# Design review: a nanobody against hydantoin racemase

An aspartate on a surface loop, with an arginine nearby and an alanine-bearing helix alongside, marked this site on hydantoin racemase from Actinomycetes. The binder was a 116-residue nanobody.

Target sequence: MNTPPTRILYQSFTDPAVHQPYLKRLEAYLAEIAAPGVVYEVRGISPADTQLGRLSELRCGVQSVEGIVAAEAEGFDAVLVGHFQDACLYEARTAVDIPVIGHGEASMLQACMLGGRIGLVTLDPVYLPWHREQIARYGLSSRVVDVRAFRLTPDQAVSAYDDESAYQSIKDTFVSLASTMVQESGVDVVMSAGGLFALLSADDHVEVPGALVANPTLLAVRQAEASVAISRAMGTPVSRGGTFARATQQAVDELLTLVKGTR

Starting nanobody: EVQLVESGGGLVQAGGSLRLSCAASGSIFSESIVGWYRQAPGKQRVVVASITKNGYIYYSNSVKGRFTISRDNAKNTVYLQMNSLKPEDTAVYYCWLKRGVGRDYWGQGTQVTVSS

Predicted complex (target, then binder):
Amino acid sequence: MNTPPTRILYQSFTDPAVHQPYLKRLEAYLAEIAAPGVVYEVRGISPADTQLGRLSELRCGVQSVEGIVAAEAEGFDAVLVGHFQDACLYEARTAVDIPVIGHGEASMLQACMLGGRIGLVTLDPVYLPWHREQIARYGLSSRVVDVRAFRLTPDQAVSAYDDESAYQSIKDTFVSLASTMVQESGVDVVMSAGGLFALLSADDHVEVPGALVANPTLLAVRQAEASVAISRAMGTPVSRGGTFARATQQAVDELLTLVKGTR
Amino acid sequence: EVQLVESGGGLVQAGGSLRLSCAASGSIFSESIVGWYRQAPGKQRVVVASITKNGYIYYSNSVKGRFTISRDNAKNTVYLQMNSLKPEDTAVYYCWLKRGVGRDYWGQGTQVTVSS
């Protein structure tokens, strides 16, 4: 019997038409850190999430659900939603019978095993209310205790991949914000609320006195791999008895028709 | 335990048609995603088309519009109608079945050869 590798889709909210250098770096990183027998495939969306706010998160999340349904049909063993805001995470779980892992949910839950008080550094203050809602939704208000912002756009963060001076400035800001959270909020684990800085700093030893600097992408990747193993052992990816009750096929078809109609 | 038996492969001229069938033993067919992969010489096995237990259909871009997948749960059988065949479609075609988080099941493969 052939035993093909475990296939995990990394669903990025970036645009393959314009973000190929970032996507190539992400593919290389995932290949480097993948557990033995696991293969990642990265897909983006078009247009990318270049607008900040709730409507953009909704549109991108709905496109992500389409990609997740397709990934199940293609035989992927799991999907990691590679977007810290976890747009449409719960909805996607109702639509498929494979594990769907949220970058934000998974990294925050995993961070709770690394320290008592977690701090987040997000790209822009516009995300602060969204992250506070995520923290409350996941029951983590006593564990993820501080959220600060870089004041960066995604394009500024990506431009630093080829600009050492820009990277050092971003790193200094991260360390400054993290040190403030250690001093003011007793944070002992800090991480970026997203994959952009995590990938940018993956080959660096970013240190913050008094706190572990965690890599949220690494944490989410490990959880996706663990979730494949756990779901295989239990025979199901999630409970269907409540929050993740299985959507009817009509509900799924209606969503997919709407998405295809806008293309 | 599931066994998958393909039929319908063969040699055909470009522009022609073939219909593949795959009969599954056992009781999990109706709860499974079923479909077809293919493997060209020297290349990786890749998905061609699939249909989920709920009726969602996937086609790879290379076959969309030319191939049609269907399933008959009463007969535990999945079909692939292949029209407008091209030499690039030459491959061993494998029937494939997967139930949710469960294991994959594979047929032995059937050769499809498209001559130019």

All structures and binding effects described here were computed, not measured in a laboratory. Numbering runs sequentially along each chain rather than following an antibody scheme. Every substitution was made in the nanobody, and each variant was compared with the baseline, the best design up to that point.

## 1. Gly100 to Ser

Once Gly100 in CDR3 became Ser, the predicted grip on the target was far looser. The glycine had only grazed the target's Asp97 and Ile98, and the variant could not be placed reliably. The loop may need glycine's backbone freedom here.

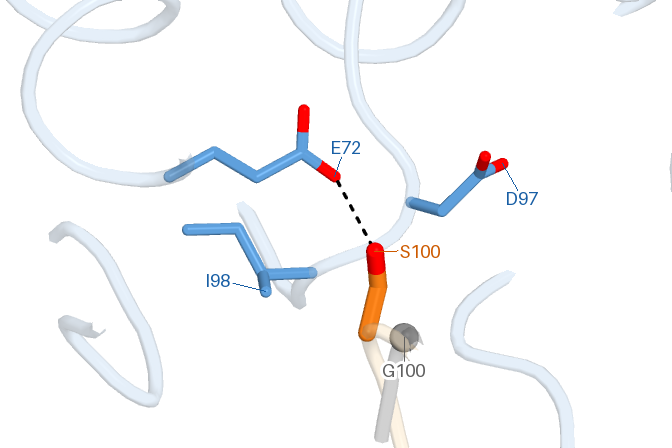
Gly100 to Ser near Glu72, Asp97 and Ile98, with the old residue in gray, the new in orange and the target's residues in blue. These views use one predicted model apiece and draw its polar contacts as dashes; a bond that most other predictions lack is treated as absent in the text.

## 2. Ser50 to Thr

Changing Ser50 in CDR2 to Thr greatly loosened the modelled grip. Serine had hydrogen-bonded to the backbone of the target's Ala73. Threonine retains a hydroxyl, yet no dependable complex emerged, suggesting little room for its extra methyl group.

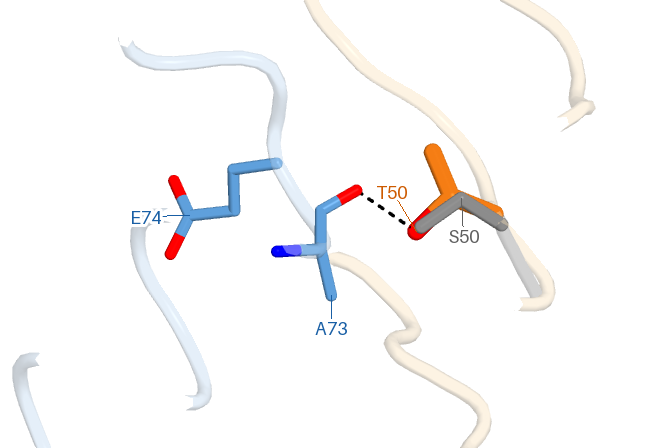
Ser50 to Thr beside the target's Ala73 and Glu74.

## 3. Val101 to Ala and Asp104 to Ile

This variant combined Val101 to Ala with Asp104 to Ile, both in CDR3, and predicted affinity worsened. Valine had rested against the target's Ser231, Gly235, Thr236 and Pro237, whereas alanine made a backbone hydrogen bond with the target's Asp97. Ile104 removed a like charge near the target's Asp77 but made little contact itself. Lost packing may have outweighed these gains, though neither substitution was isolated.

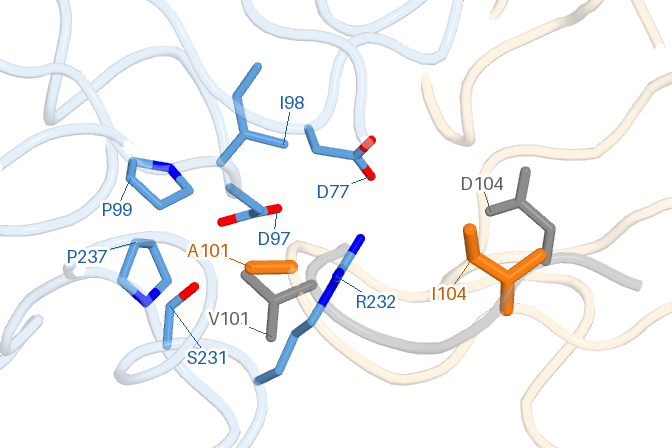
Val101 to Ala and Asp104 to Ile, with target residues including Asp77, Asp97, Ser231 and Pro237.

## 4. Gly100 to Asn and Val101 to Glu

The CDR3 variant with Gly100 to Asn and Val101 to Glu was impaired in predicted binding. Its placement was too uncertain to read contacts from. Losing the glycine or bringing a carboxylate near the target's Asp97 could each have contributed.

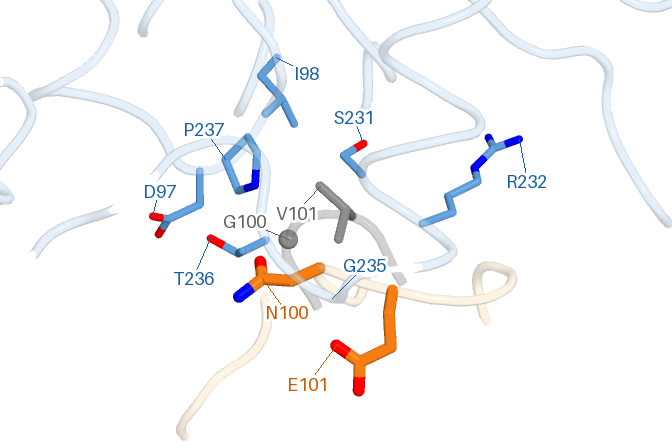
Gly100 to Asn and Val101 to Glu, laid onto the earlier design's pose near the target's Asp97, Ile98 and Ser231.

## 5. Asn54 to Thr and Val101 to Gly

With Asn54 to Thr in CDR2 and Val101 to Gly in CDR3, predicted binding went up. Asparagine had simply leaned on the target's Gln249, while threonine added hydrogen bonds through both side chain and backbone. Gly101 exchanged valine's packing for backbone hydrogen bonds to the target's Asp97, Ser231 and Arg232, plausibly because it could approach more closely.

Elsewhere, the nanobody's Arg45 bonded to the backbone of the target's Asn2, and its Tyr37 lost a bond to the target's Glu74. Credit could not be divided between the substitutions, and both entered the baseline.

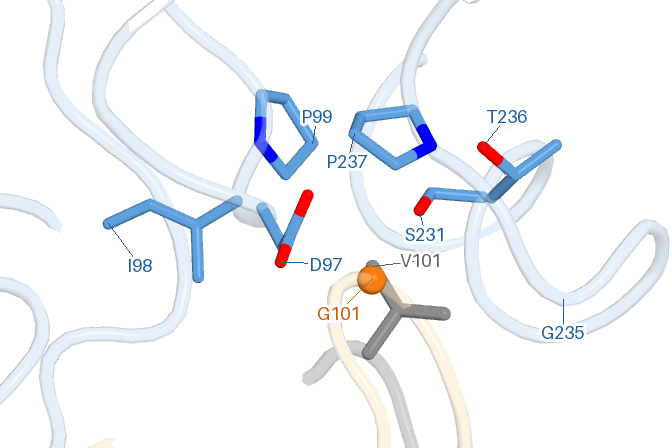
Val101 to Gly among target residues including Asp97, Ser231, Gly235 and Pro237.

## 6. Gly102 to Pro

When Gly102 to Pro was introduced into CDR3, predicted binding weakened sharply. Glycine had lain at the edge of the target's Ser231, Arg232 and Gly235, and the variant found no convincing position. Proline's rigid ring may have disturbed the backbone bonding of neighbouring Gly101.

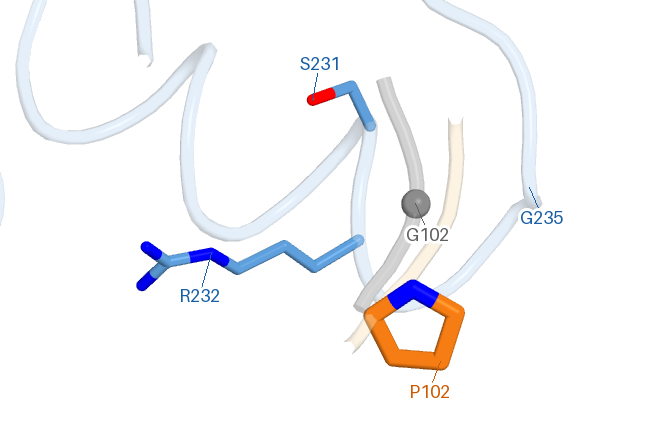
Gly102 to Pro near the target's Ser231, Arg232 and Gly235.

## 7. Lys53 to Arg

Once Lys53 in CDR2 became Arg, the nanobody was predicted to grip far more tightly. Both residues formed a salt bridge with the target's Asp97 and sat near the like charge of its Arg246, but arginine also packed against Arg246. Flat guanidinium groups can stack despite their charge, which may explain the gain.

The nanobody's Arg45 also reached the target's Pro4, while Thr54 lost its side-chain bond to the target's Gln249. Arg53 was carried forward.

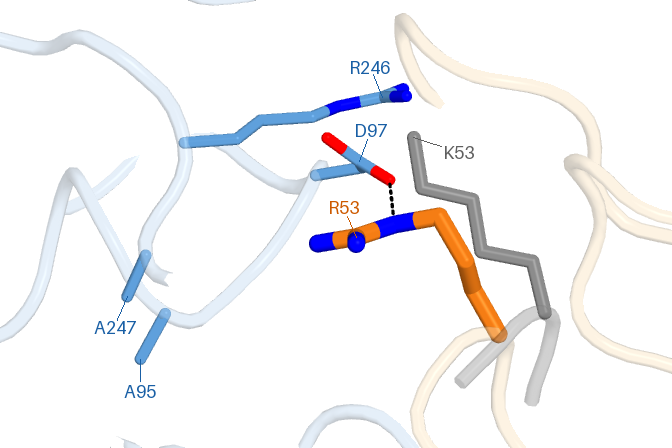
Lys53 to Arg with the target's Ala95, Asp97, Arg246 and Ala247.

## 8. Thr54 to Asp

Replacing Thr54 in CDR2 with Asp loosened the computed grip. Aspartate kept the packing and backbone bond with the target's Gln249 and added a salt bridge to its Arg246. However, the nanobody's Arg53 no longer lay against Arg246, so the new bridge may have displaced a more valuable contact.

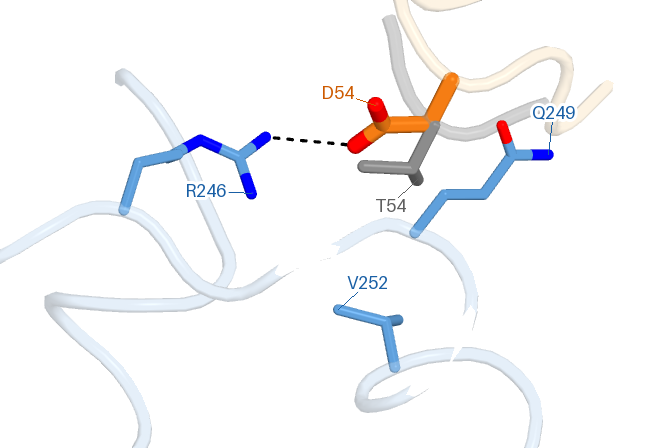
Thr54 to Asp beside the target's Arg246, Gln249 and Val252.

## 9. Tyr56 to Arg and Gly102 to Asp

This variant paired Tyr56 to Arg in CDR2 with Gly102 to Asp in CDR3, and predicted affinity worsened greatly. No reliable complex was obtained. Tyrosine had covered the target's Val69, Ala70, Ala73 and Leu256, a nonpolar patch ill suited to a charge, while Gly102 had skirted the target's acidic Asp77 and Asp97. Either substitution could have been responsible.

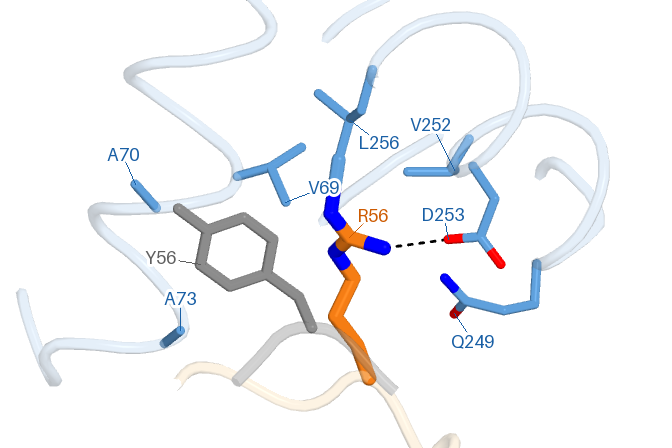
Tyr56 to Arg with target residues including Val69, Ala70, Ala73 and Leu256.

## 10. Arg53 to Glu

In predicted binding, the Arg53 to Glu variant was severely impaired. Arginine had engaged the target's Asp97 and Arg246, and the variant had no trustworthy placement. Reversing the charge in CDR2 presumably replaced attraction to Asp97 with repulsion.

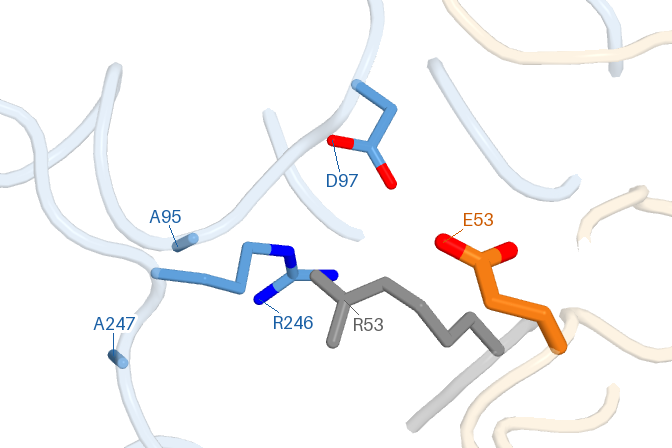
Arg53 to Glu near the target's Asp97 and Arg246.

## 11. Ile33 to Val

With Ile33 to Val in CDR1, predicted binding went up. Both side chains rested on the target's Glu72, and the nanobody's Lys98 gained contact with the target's Gly75. The smaller residue may have allowed closer seating, though the contacts offered little explanation. Val33 joined the baseline.

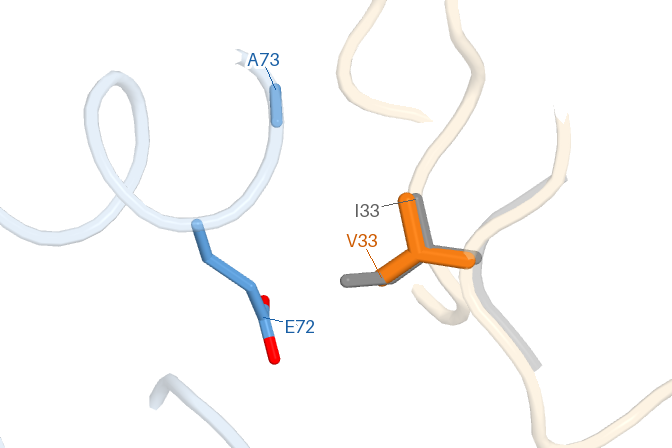
Ile33 to Val beside the target's Glu72 and Ala73.

## 12. Gly101 to Ile

When Gly101 to Ile was introduced into CDR3, modelled binding weakened greatly. Isoleucine pressed against the target's Asp77, Pro99, Ser231 and Arg232 and kept the backbone bond to Asp97, but those to Ser231 and Arg232 disappeared. The nanobody's Val47, Tyr58 and Lys98 lost contacts, while Val33 and Tyr37 gained others. The added bulk seemed to shift the interface at the expense of close backbone pairing.

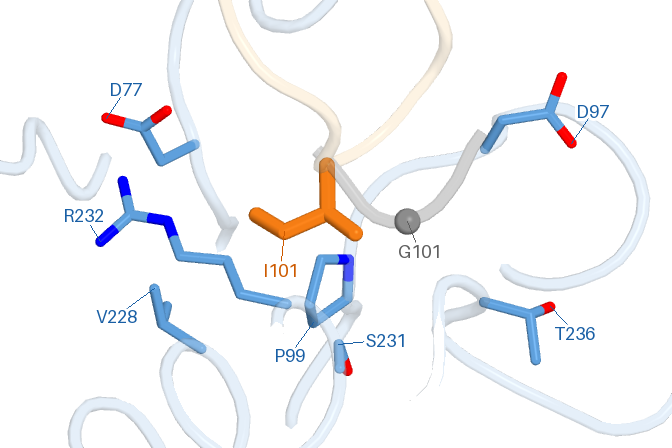
Gly101 to Ile among target residues including Asp77, Asp97, Pro99, Ser231 and Arg232.

## 13. Tyr56 to Leu and Asp104 to Tyr

Once Tyr56 in CDR2 became Leu and Asp104 in CDR3 became Tyr, the expected grip was far looser. The model could not settle on a binding position. Leucine may have covered the target's nonpolar patch less fully than the ring, or Tyr104 may have been too bulky beside the target's Asp77.

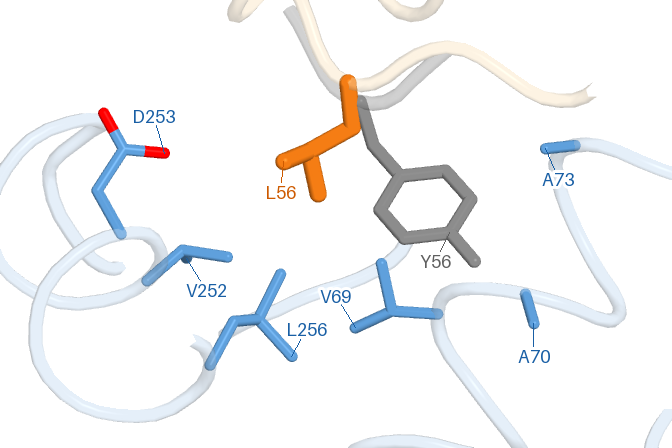
Tyr56 to Leu, laid onto the earlier design's pose near the target's Val69, Ala70, Ala73 and Leu256.

## 14. Arg103 to Pro

Changing Arg103 in CDR3 to Pro markedly loosened the predicted grip. Both residues only brushed the target's Arg232, and the nanobody's Lys98 lost its packing against the target's Gly75. So small a contact change did not explain the drop; proline may have strained the loop.

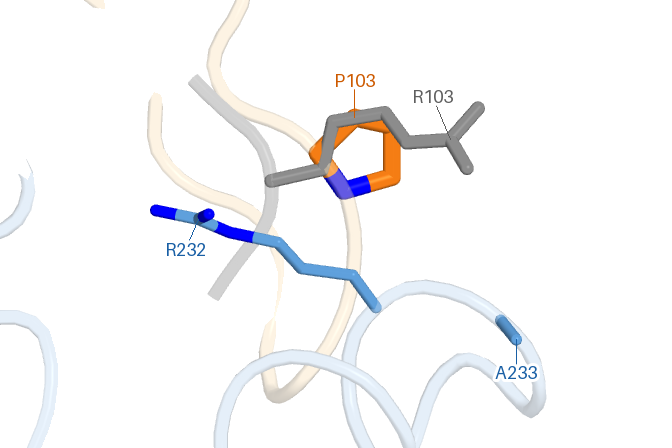
Arg103 to Pro near the target's Arg232 and Ala233.

## 15. Ser50 to Met

Next came Ser50 to Met in CDR2, and predicted affinity worsened sharply. No credible complex resulted. Methionine lacks the hydroxyl that had bonded to the backbone of the target's Ala73 and, like threonine, was probably too large.

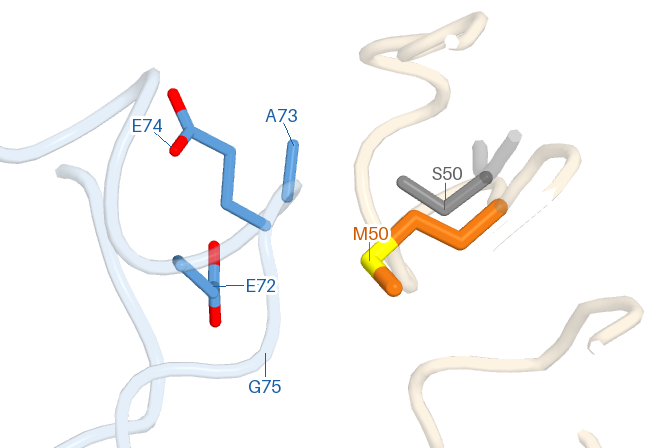
Ser50 to Met alongside the target's Glu72, Ala73, Glu74 and Gly75.

## 16. Arg53 to Pro

The Arg53 to Pro variant was impaired in computed binding. Proline scarcely reached the target's Asp97, giving up both that salt bridge and the contact with the target's Arg246. The nanobody's Glu31 also lost its salt bridge to Arg246. The setback was milder than with glutamate, consistent with losing an attraction without adding a repulsion.

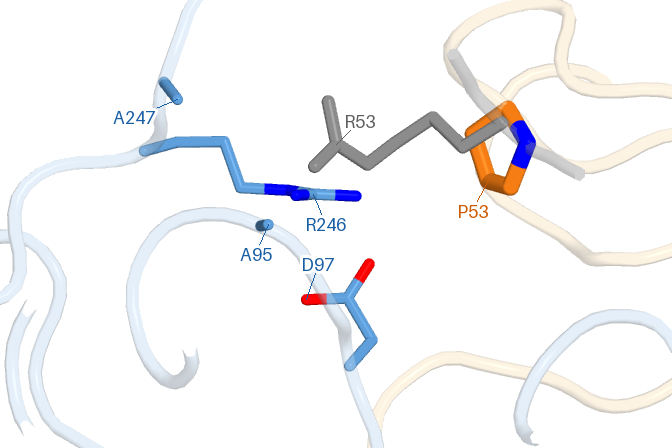
Arg53 to Pro near the target's Asp97 and Arg246.

## 17. Thr52 to Phe and Tyr56 to Ser

With Thr52 to Phe and Tyr56 to Ser, both in CDR2, predicted binding went down steeply. Both original residues had touched the target's Ala73, and the variant could not be positioned with confidence. Phenylalanine may have crowded the helix, or serine may have left the nonpolar patch uncovered.

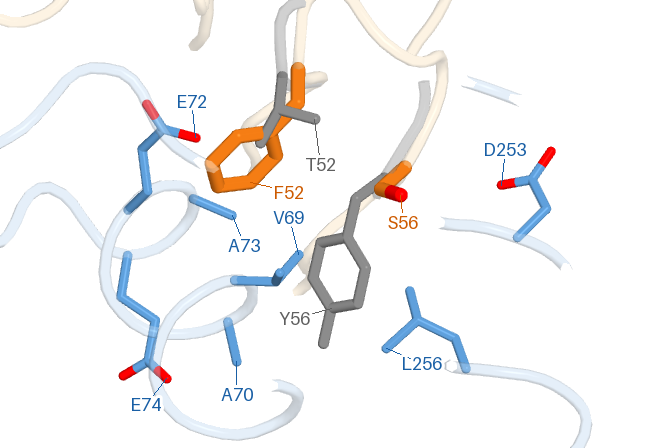
Thr52 to Phe and Tyr56 to Ser, laid onto the earlier design's pose near the target's Val69, Ala73 and Leu256.

## The best design

Variant 11 was the best overall, carrying Ile33 to Val, Lys53 to Arg, Asn54 to Thr and Val101 to Gly. Its interface was modelled with confidence, and its predicted binding was far better than the starting nanobody's.

Final nanobody: EVQLVESGGGLVQAGGSLRLSCAASGSIFSESVVGWYRQAPGKQRVVVASITRTGYIYYSNSVKGRFTISRDNAKNTVYLQMNSLKPEDTAVYYCWLKRGGGRDYWGQGTQVTVSS

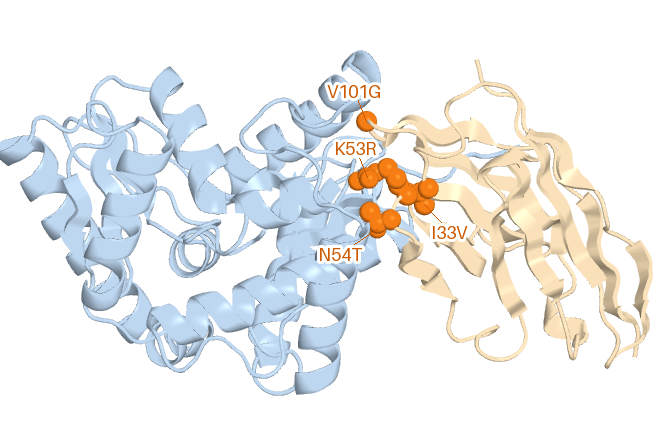
The whole final complex, with the target in pale blue, the nanobody in pale orange and the side chains that differ from the start as orange spheres.

## What this target wants

The predictions favored arginine at nanobody position 53, bridging to the target's Asp97 and lying against its Arg246. Threonine suited position 54, beside the target's Gln249, better than aspartate, despite the salt bridge aspartate offered.

Along the target helix bearing Glu72 and Ala73, they favored compact nanobody side chains: valine at 33 and serine at 50. Tyr56 covered the adjoining nonpolar patch, and every variant replacing it fared far worse, although each carried another substitution too.

In CDR3, the models favored glycine at 101, with its backbone bonded to the target's Asp97, Ser231 and Arg232, and keeping the glycines at 100 and 102. The nanobody's Trp96 and Lys98 met the target's Gly75, Lys98 bridged to its Asp77, and framework residues such as Arg45 held its N-terminus, though none of these was varied.

The predictions argued against larger residues at 50, bulk at 101, acidic residues at 53 or 54, and proline at 53, 102 or 103.